Biochemist: Our target is the relaxosome protein TraY from Photobacterium profundum: MLNRTYMQKSKSDTYPTSHVTCFLSSFANKLLEESIGRSKRSKKKEAEIRLADHLDRYTLIPKSKCQYDSENIEYPSSHVTCFLAPTENELLDKTIVGLNPSKKQEAAKRLTEHLIEFISISELGNATKR

The starting binder is this nanobody: QVQLVESGGGLVQAGGSLRLSCVVSGSTVRILAMGWYRQAPGKQRELVAAITARGTPVYVDSVKGRFTISKDNAKKTVYLQMNSLKPEDTADYFCNLIYRAGGLYSVWGQGTQVTVSS

The predicted pose of the binder on its target:
Amino acid sequence: MLNRTYMQKSKSDTYPTSHVTCFLSSFANKLLEESIGRSKRSKKKEAEIRLADHLDRYTLIPKSKCQYDSENIEYPSSHVTCFLAPTENELLDKTIVGLNPSKKQEAAKRLTEHLIEFISISELGNATKR
Amino acid sequence: QVQLVESGGGLVQAGGSLRLSCVVSGSTVRILAMGWYRQAPGKQRELVAAITARGTPVYVDSVKGRFTISKDNAKKTVYLQMNSLKPEDTADYFCNLIYRAGGLYSVWGQGTQVTVSS
């Protein structure tokens, strides 16, 4: 809920931050676990760097009828909550405008595609294709 | 327009072997990964093994050393060699394809039943 006080302060504010929980298939989670074994980052940090890189690479990926499905019903369901800085949060929000995926689903799809496509990524965003 | 056809399921005694095949037809898309999942009665579908387009295999712990995933790019086919089968391997086995066509998509086969008798 926004009120007049918040709107007045937003004249000087950056785009808001957010958190998004990515539910991962067992396959995507296996790739993520192997990646953190190599990078030595936390699971959260690895996911955040990969999601941010995907958003930067694929800012204009329209999603009209995308089905990346039911692996999320697998026991045990895996998830990772990613912090989104203002730039990443804005990019993600723009991706889902006028489409019907949840923000959570879109983030999870982007992270999954990144894990499949890139074996590693540096802190500076230099990704190595598998 | 992408279609998956599984084959190779059946009834086998414990300790036996089966080889599952999954053929991709109609594909003009960038294949990212293929894999096998299984679903036993009353249970959720779970990953068994997957292989990336580059050929990197991934296995769940319960099948490591017994199952081998491989692919033949010329035939657009992924295989699951299942050795030392156990009654707990009894399930419907489903082929999955993950591909890129503007975004990330997946498609499933119809499944093939594997029954391991004691």

How does it sit on TraY?

Structural biologist: It has no reliable placement. All the complexes here are computer models, so the binding outcomes drawn from them are predictions rather than measurements. Residues are numbered sequentially along each chain, without an antibody scheme. Each variant is made from the best design so far, the template.

Biochemist: What does R30->L + R100->P do?

Structural biologist: It is predicted to weaken binding. CDR1 and CDR3 each lose an arginine, but neither design has a trustworthy pose, so contacts cannot explain the result.

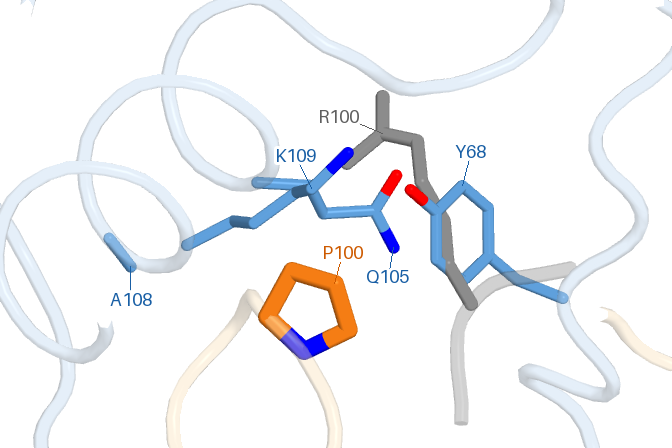
R100->P near target Y68, Q105 and K109, with the old binder laid onto the new pose, the old side chain gray, the new one orange and target residues blue. Each close-up shows one of several predicted models, with close polar atoms joined by dashes; the text counts only contacts that most of the models share.

Biochemist: And N96->R + R100->W + G102->L, all in CDR3?

Structural biologist: Weaker binding is predicted. Moving the positive charge and adding two hydrophobic side chains leaves the placement uncertain.

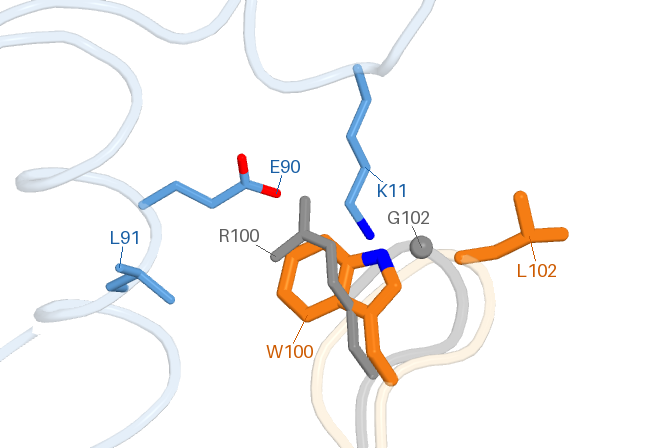
R100->W + G102->L near target K11, E90 and L91, with the old binder laid onto the new pose.

Biochemist: What about T56->L in CDR2?

Structural biologist: That is also predicted to weaken binding. A small polar side chain becomes larger and greasier, with no dependable interface to interpret.

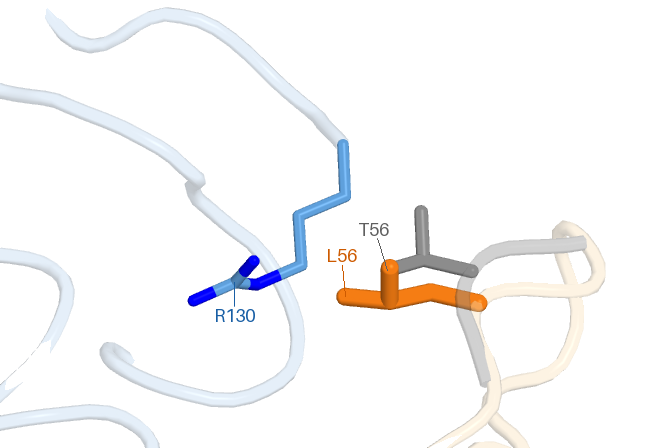
T56->L beside target R130.

Biochemist: How does A33->L + Y105->W fare?

Structural biologist: Binding is expected to weaken. Extra bulk in CDR1 and CDR3 does not settle the nanobody onto a site.

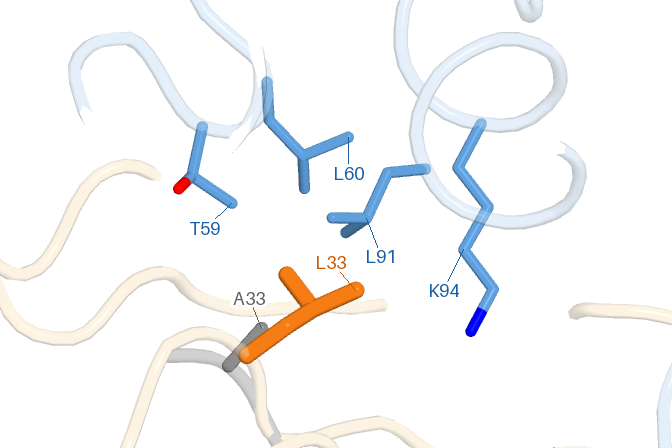
A33->L near target L60, L91 and K94, with the old binder laid onto the new pose.

Biochemist: And R30->K + G102->I?

Structural biologist: Predicted binding is about unchanged. CDR1 keeps its charge and CDR3 gains a branched side chain, but the pose is unresolved. The starting design remains the template.

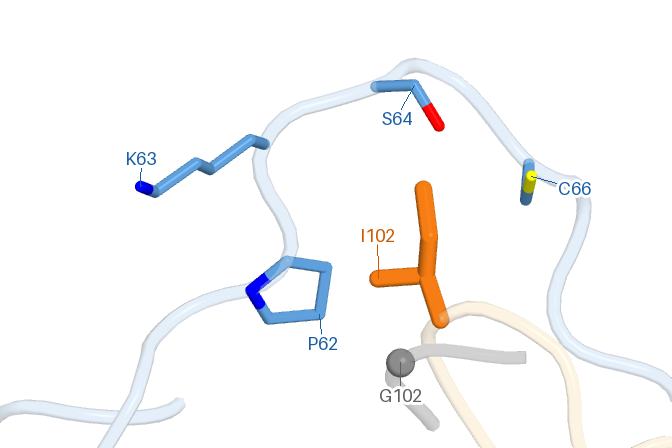
G102->I near target P62, K63, S64 and C66.

Biochemist: What happens with T52->V?

Structural biologist: It is predicted to strengthen binding greatly. The nanobody now takes a definite pose, with V52 in CDR2 resting against the target's helix residue L31 and terminal R130. Swapping a hydroxyl for a methyl may help establish this pose through nonpolar packing, though that need not make valine essential. This becomes the template.

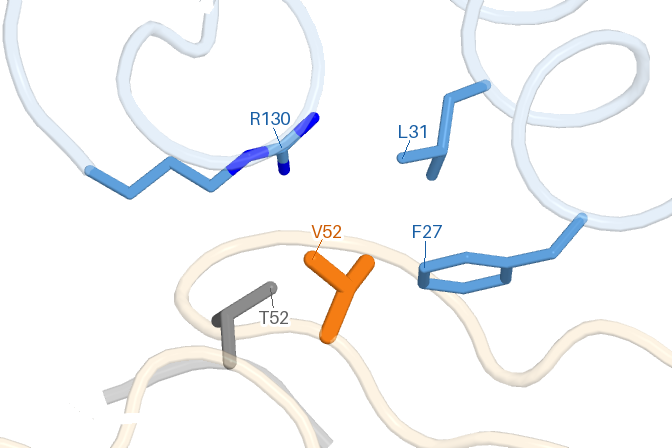
T52->V among target F27, L31 and R130.

Biochemist: What about L32->K + V52->T?

Structural biologist: The pair is predicted to weaken binding. In CDR1, L32 lay against target I116, whereas lysine forms salt bridges with target E113 and E117. T52 only grazes the target, the pose shifts, and CDR2 loses hydrogen bonds to target K129 and R130. The new charge pairs apparently do not compensate, but neither mutation can be blamed alone.

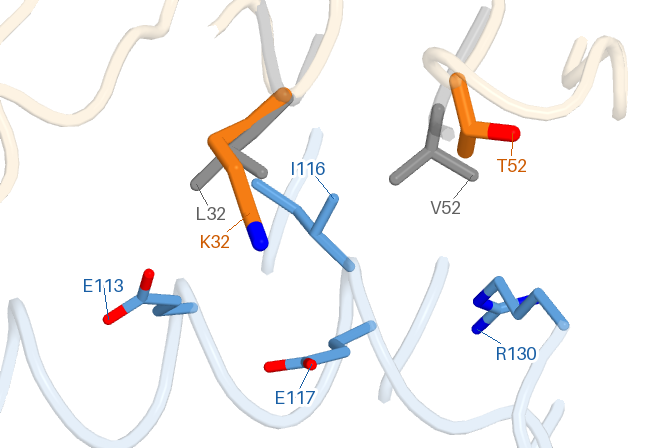
L32->K + V52->T near target E113, I116, E117 and R130, with the old binder laid onto the new pose.

Biochemist: And L104->V + Y105->Q in CDR3?

Structural biologist: Modelled binding weakens. L104 reached target E113 and I116, while the shorter valine merely brushes target S64. Binder position 105 makes little contact either way, so lost reach at 104 is a plausible cause.

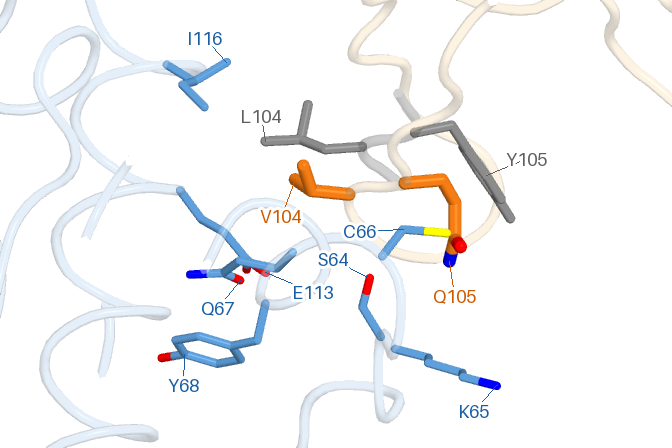
L104->V + Y105->Q near target S64, Q67, E113 and I116.

Biochemist: How about A33->W + T56->N?

Structural biologist: That is predicted to weaken binding sharply, and the defined pose disappears. A33 lightly touched target F27, and T56 donated or shared a hydrogen bond with target E34. Tryptophan may be too large beside F27, although the change at 56 could also matter.

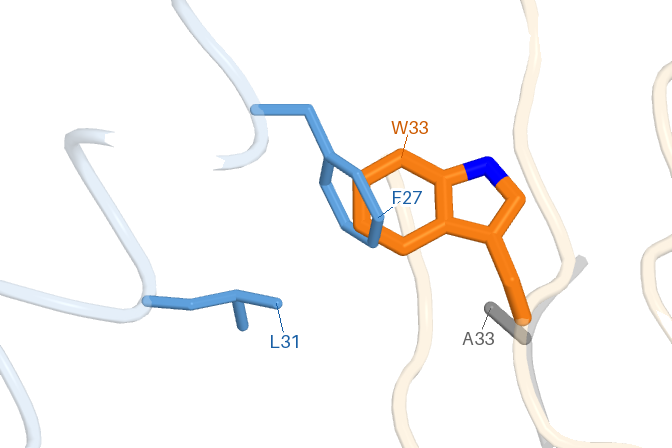
A33->W near target F27 and L31, with the variant laid onto the template's pose.

Biochemist: What does R54->D + L104->M do?

Structural biologist: It is predicted to strengthen binding. In CDR2, R54 lay against target R130, another positive residue; aspartate keeps the packing there and on target I119 while adding a salt bridge to R130. M104 retains leucine's contacts, adds target Y68, and makes backbone hydrogen bonds to target Q67 and Y68. Charge matching and a more flexible side chain may both help, despite some lost CDR2 hydrogen bonds. Both mutations enter the template.

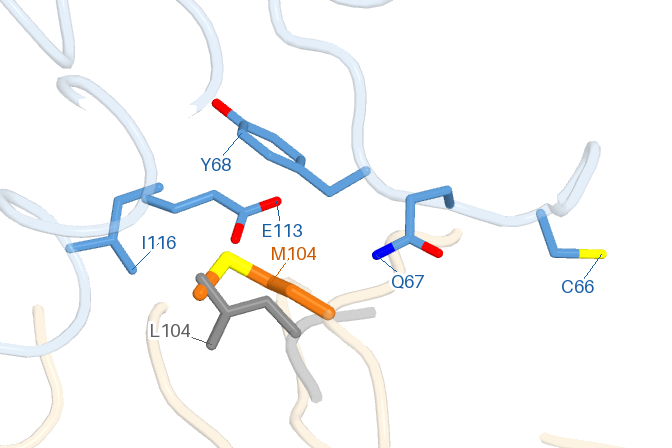
L104->M among target Q67, Y68, E113 and I116.

Biochemist: And T56->I + Y105->Q?

Structural biologist: The prediction is weaker binding. I56 gains contact with target I119, but glutamine gives up the tyrosine's packing against target C66 and Q67, and binder M104 loses its backbone bond to target Y68. The ring may help hold CDR3 along that loop.

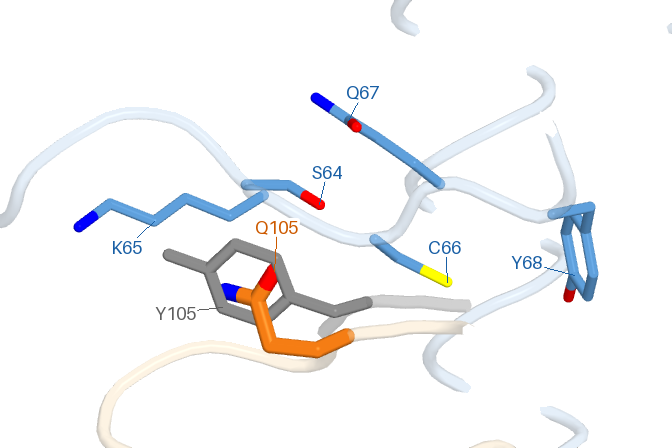
Y105->Q beside the target loop from S64 to Y68.

Biochemist: What about L32->R + A33->F + I98->V?

Structural biologist: Binding is predicted to weaken greatly, with no credible pose left. All three original residues made nonpolar contacts: L32 with target I116, A33 with target F27, and I98 in CDR3 with target Y68 and I116. Changing charge and size together probably spoils that fit.

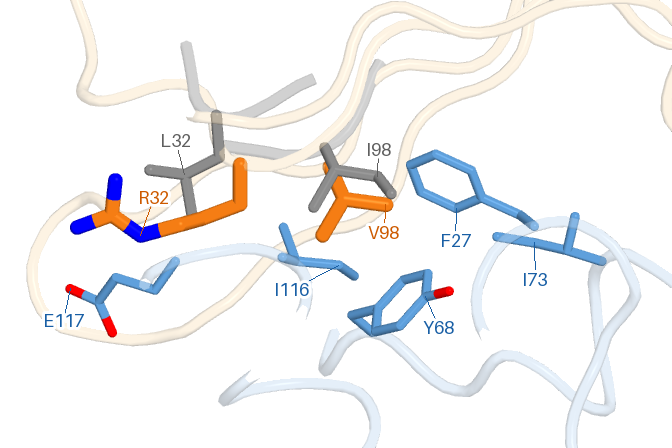
L32->R + I98->V near target F27, Y68 and I116, with the variant laid onto the template's pose.

Biochemist: How does R30->L + I98->R fare?

Structural biologist: It is expected to weaken binding considerably. Leucine loses R30's salt bridge to target E117 and finds no lasting partner. R98 still meets target I116 but leaves Y68, and as the pose shifts, binder L32 comes off I116. A charge in this hydrophobic patch is probably costly, though the lost salt bridge may contribute.

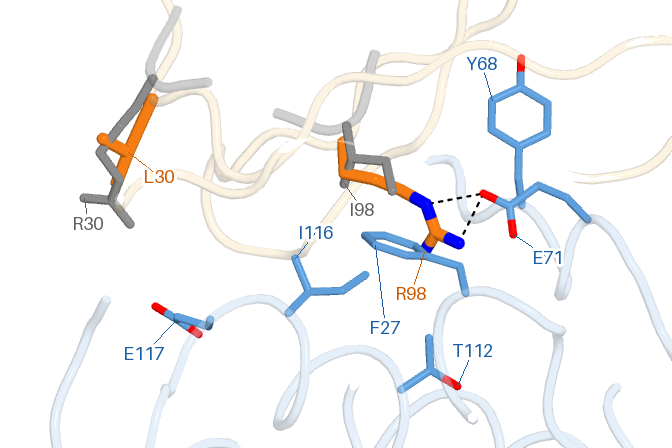
R30->L + I98->R near target Y68, I116 and E117.

Biochemist: And V52->T + G102->E + S106->T?

Structural biologist: Together they are predicted to strengthen binding. T52 keeps valine's packing against target L31 and R130, loses F27, and adds a hydrogen bond to R130. In CDR3, T106 stays against target Y68 and gains a backbone bond with target C66, while E102 only skims target P62. Threonine at 52 accompanied poorer predictions earlier, so its value may depend on its surroundings, or the other mutations may supply the gain. All three join the template.

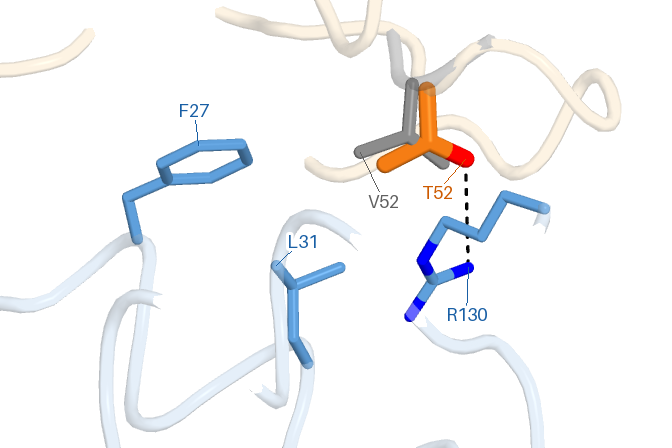
V52->T among target F27, L31 and R130.

Biochemist: What happens with L32->V + M104->Y + Y105->W?

Structural biologist: Much weaker binding is predicted. V32 keeps target I116 but no longer reaches E117. Y104 bonds through its backbone to target C66 instead of Q67 and Y68, and W105 trades target S64, C66 and Q67 for K65. Binder R30 also loses its salt bridge. The larger rings may push CDR3 out of register with the target loop.

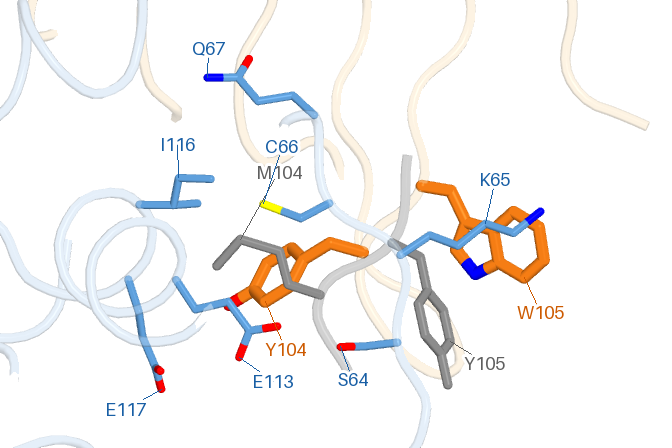
M104->Y + Y105->W near target K65, C66, Q67 and I116.

Biochemist: Which design comes out best overall?

Structural biologist: The one carrying R54->D + G102->E + L104->M + S106->T, with position 52 back to threonine. It has a confident modelled interface and is predicted to bind far more strongly than the start: QVQLVESGGGLVQAGGSLRLSCVVSGSTVRILAMGWYRQAPGKQRELVAAITADGTPVYVDSVKGRFTISKDNAKKTVYLQMNSLKPEDTADYFCNLIYRAEGMYTVWGQGTQVTVSS

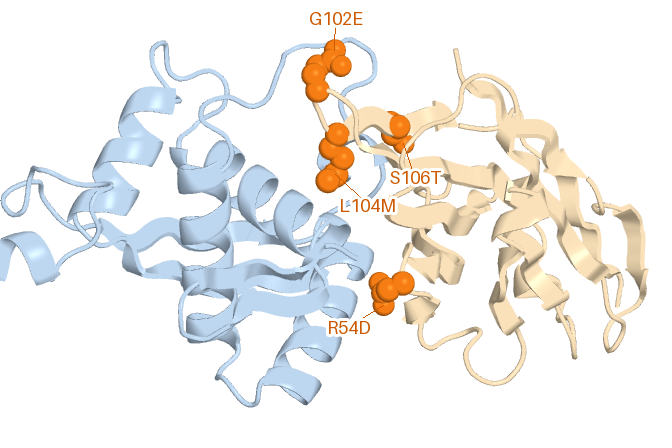
The whole final complex, with the target pale blue, the binder pale orange and side chains that differ from the start as orange spheres.

Biochemist: So what does this target want from a binder?

Structural biologist: The predictions favor a hydrophobic center, with binder L32 and I98 against target I116 and a small A33 beside target F27. Around it, they favor complementary charges: binder D54 with target R130, and binder R30 and R100 with the acidic patch of target E113 and E117. Position 52 suits a small branched side chain, valine or threonine depending on context. CDR3 does best lying along target C66 to Y68, with flexible M104, aromatic Y105 and T106 supplying packing and backbone hydrogen bonds. The framework contributes too, with Y37 and W108 against target I73.

Most mutations come in groups, so individual preferences are inferences. Still, the predictions argue against bulk at binder position 33, positive charge at 32 or 98, a short or aromatic side chain at 104, and replacing the tyrosine at 105.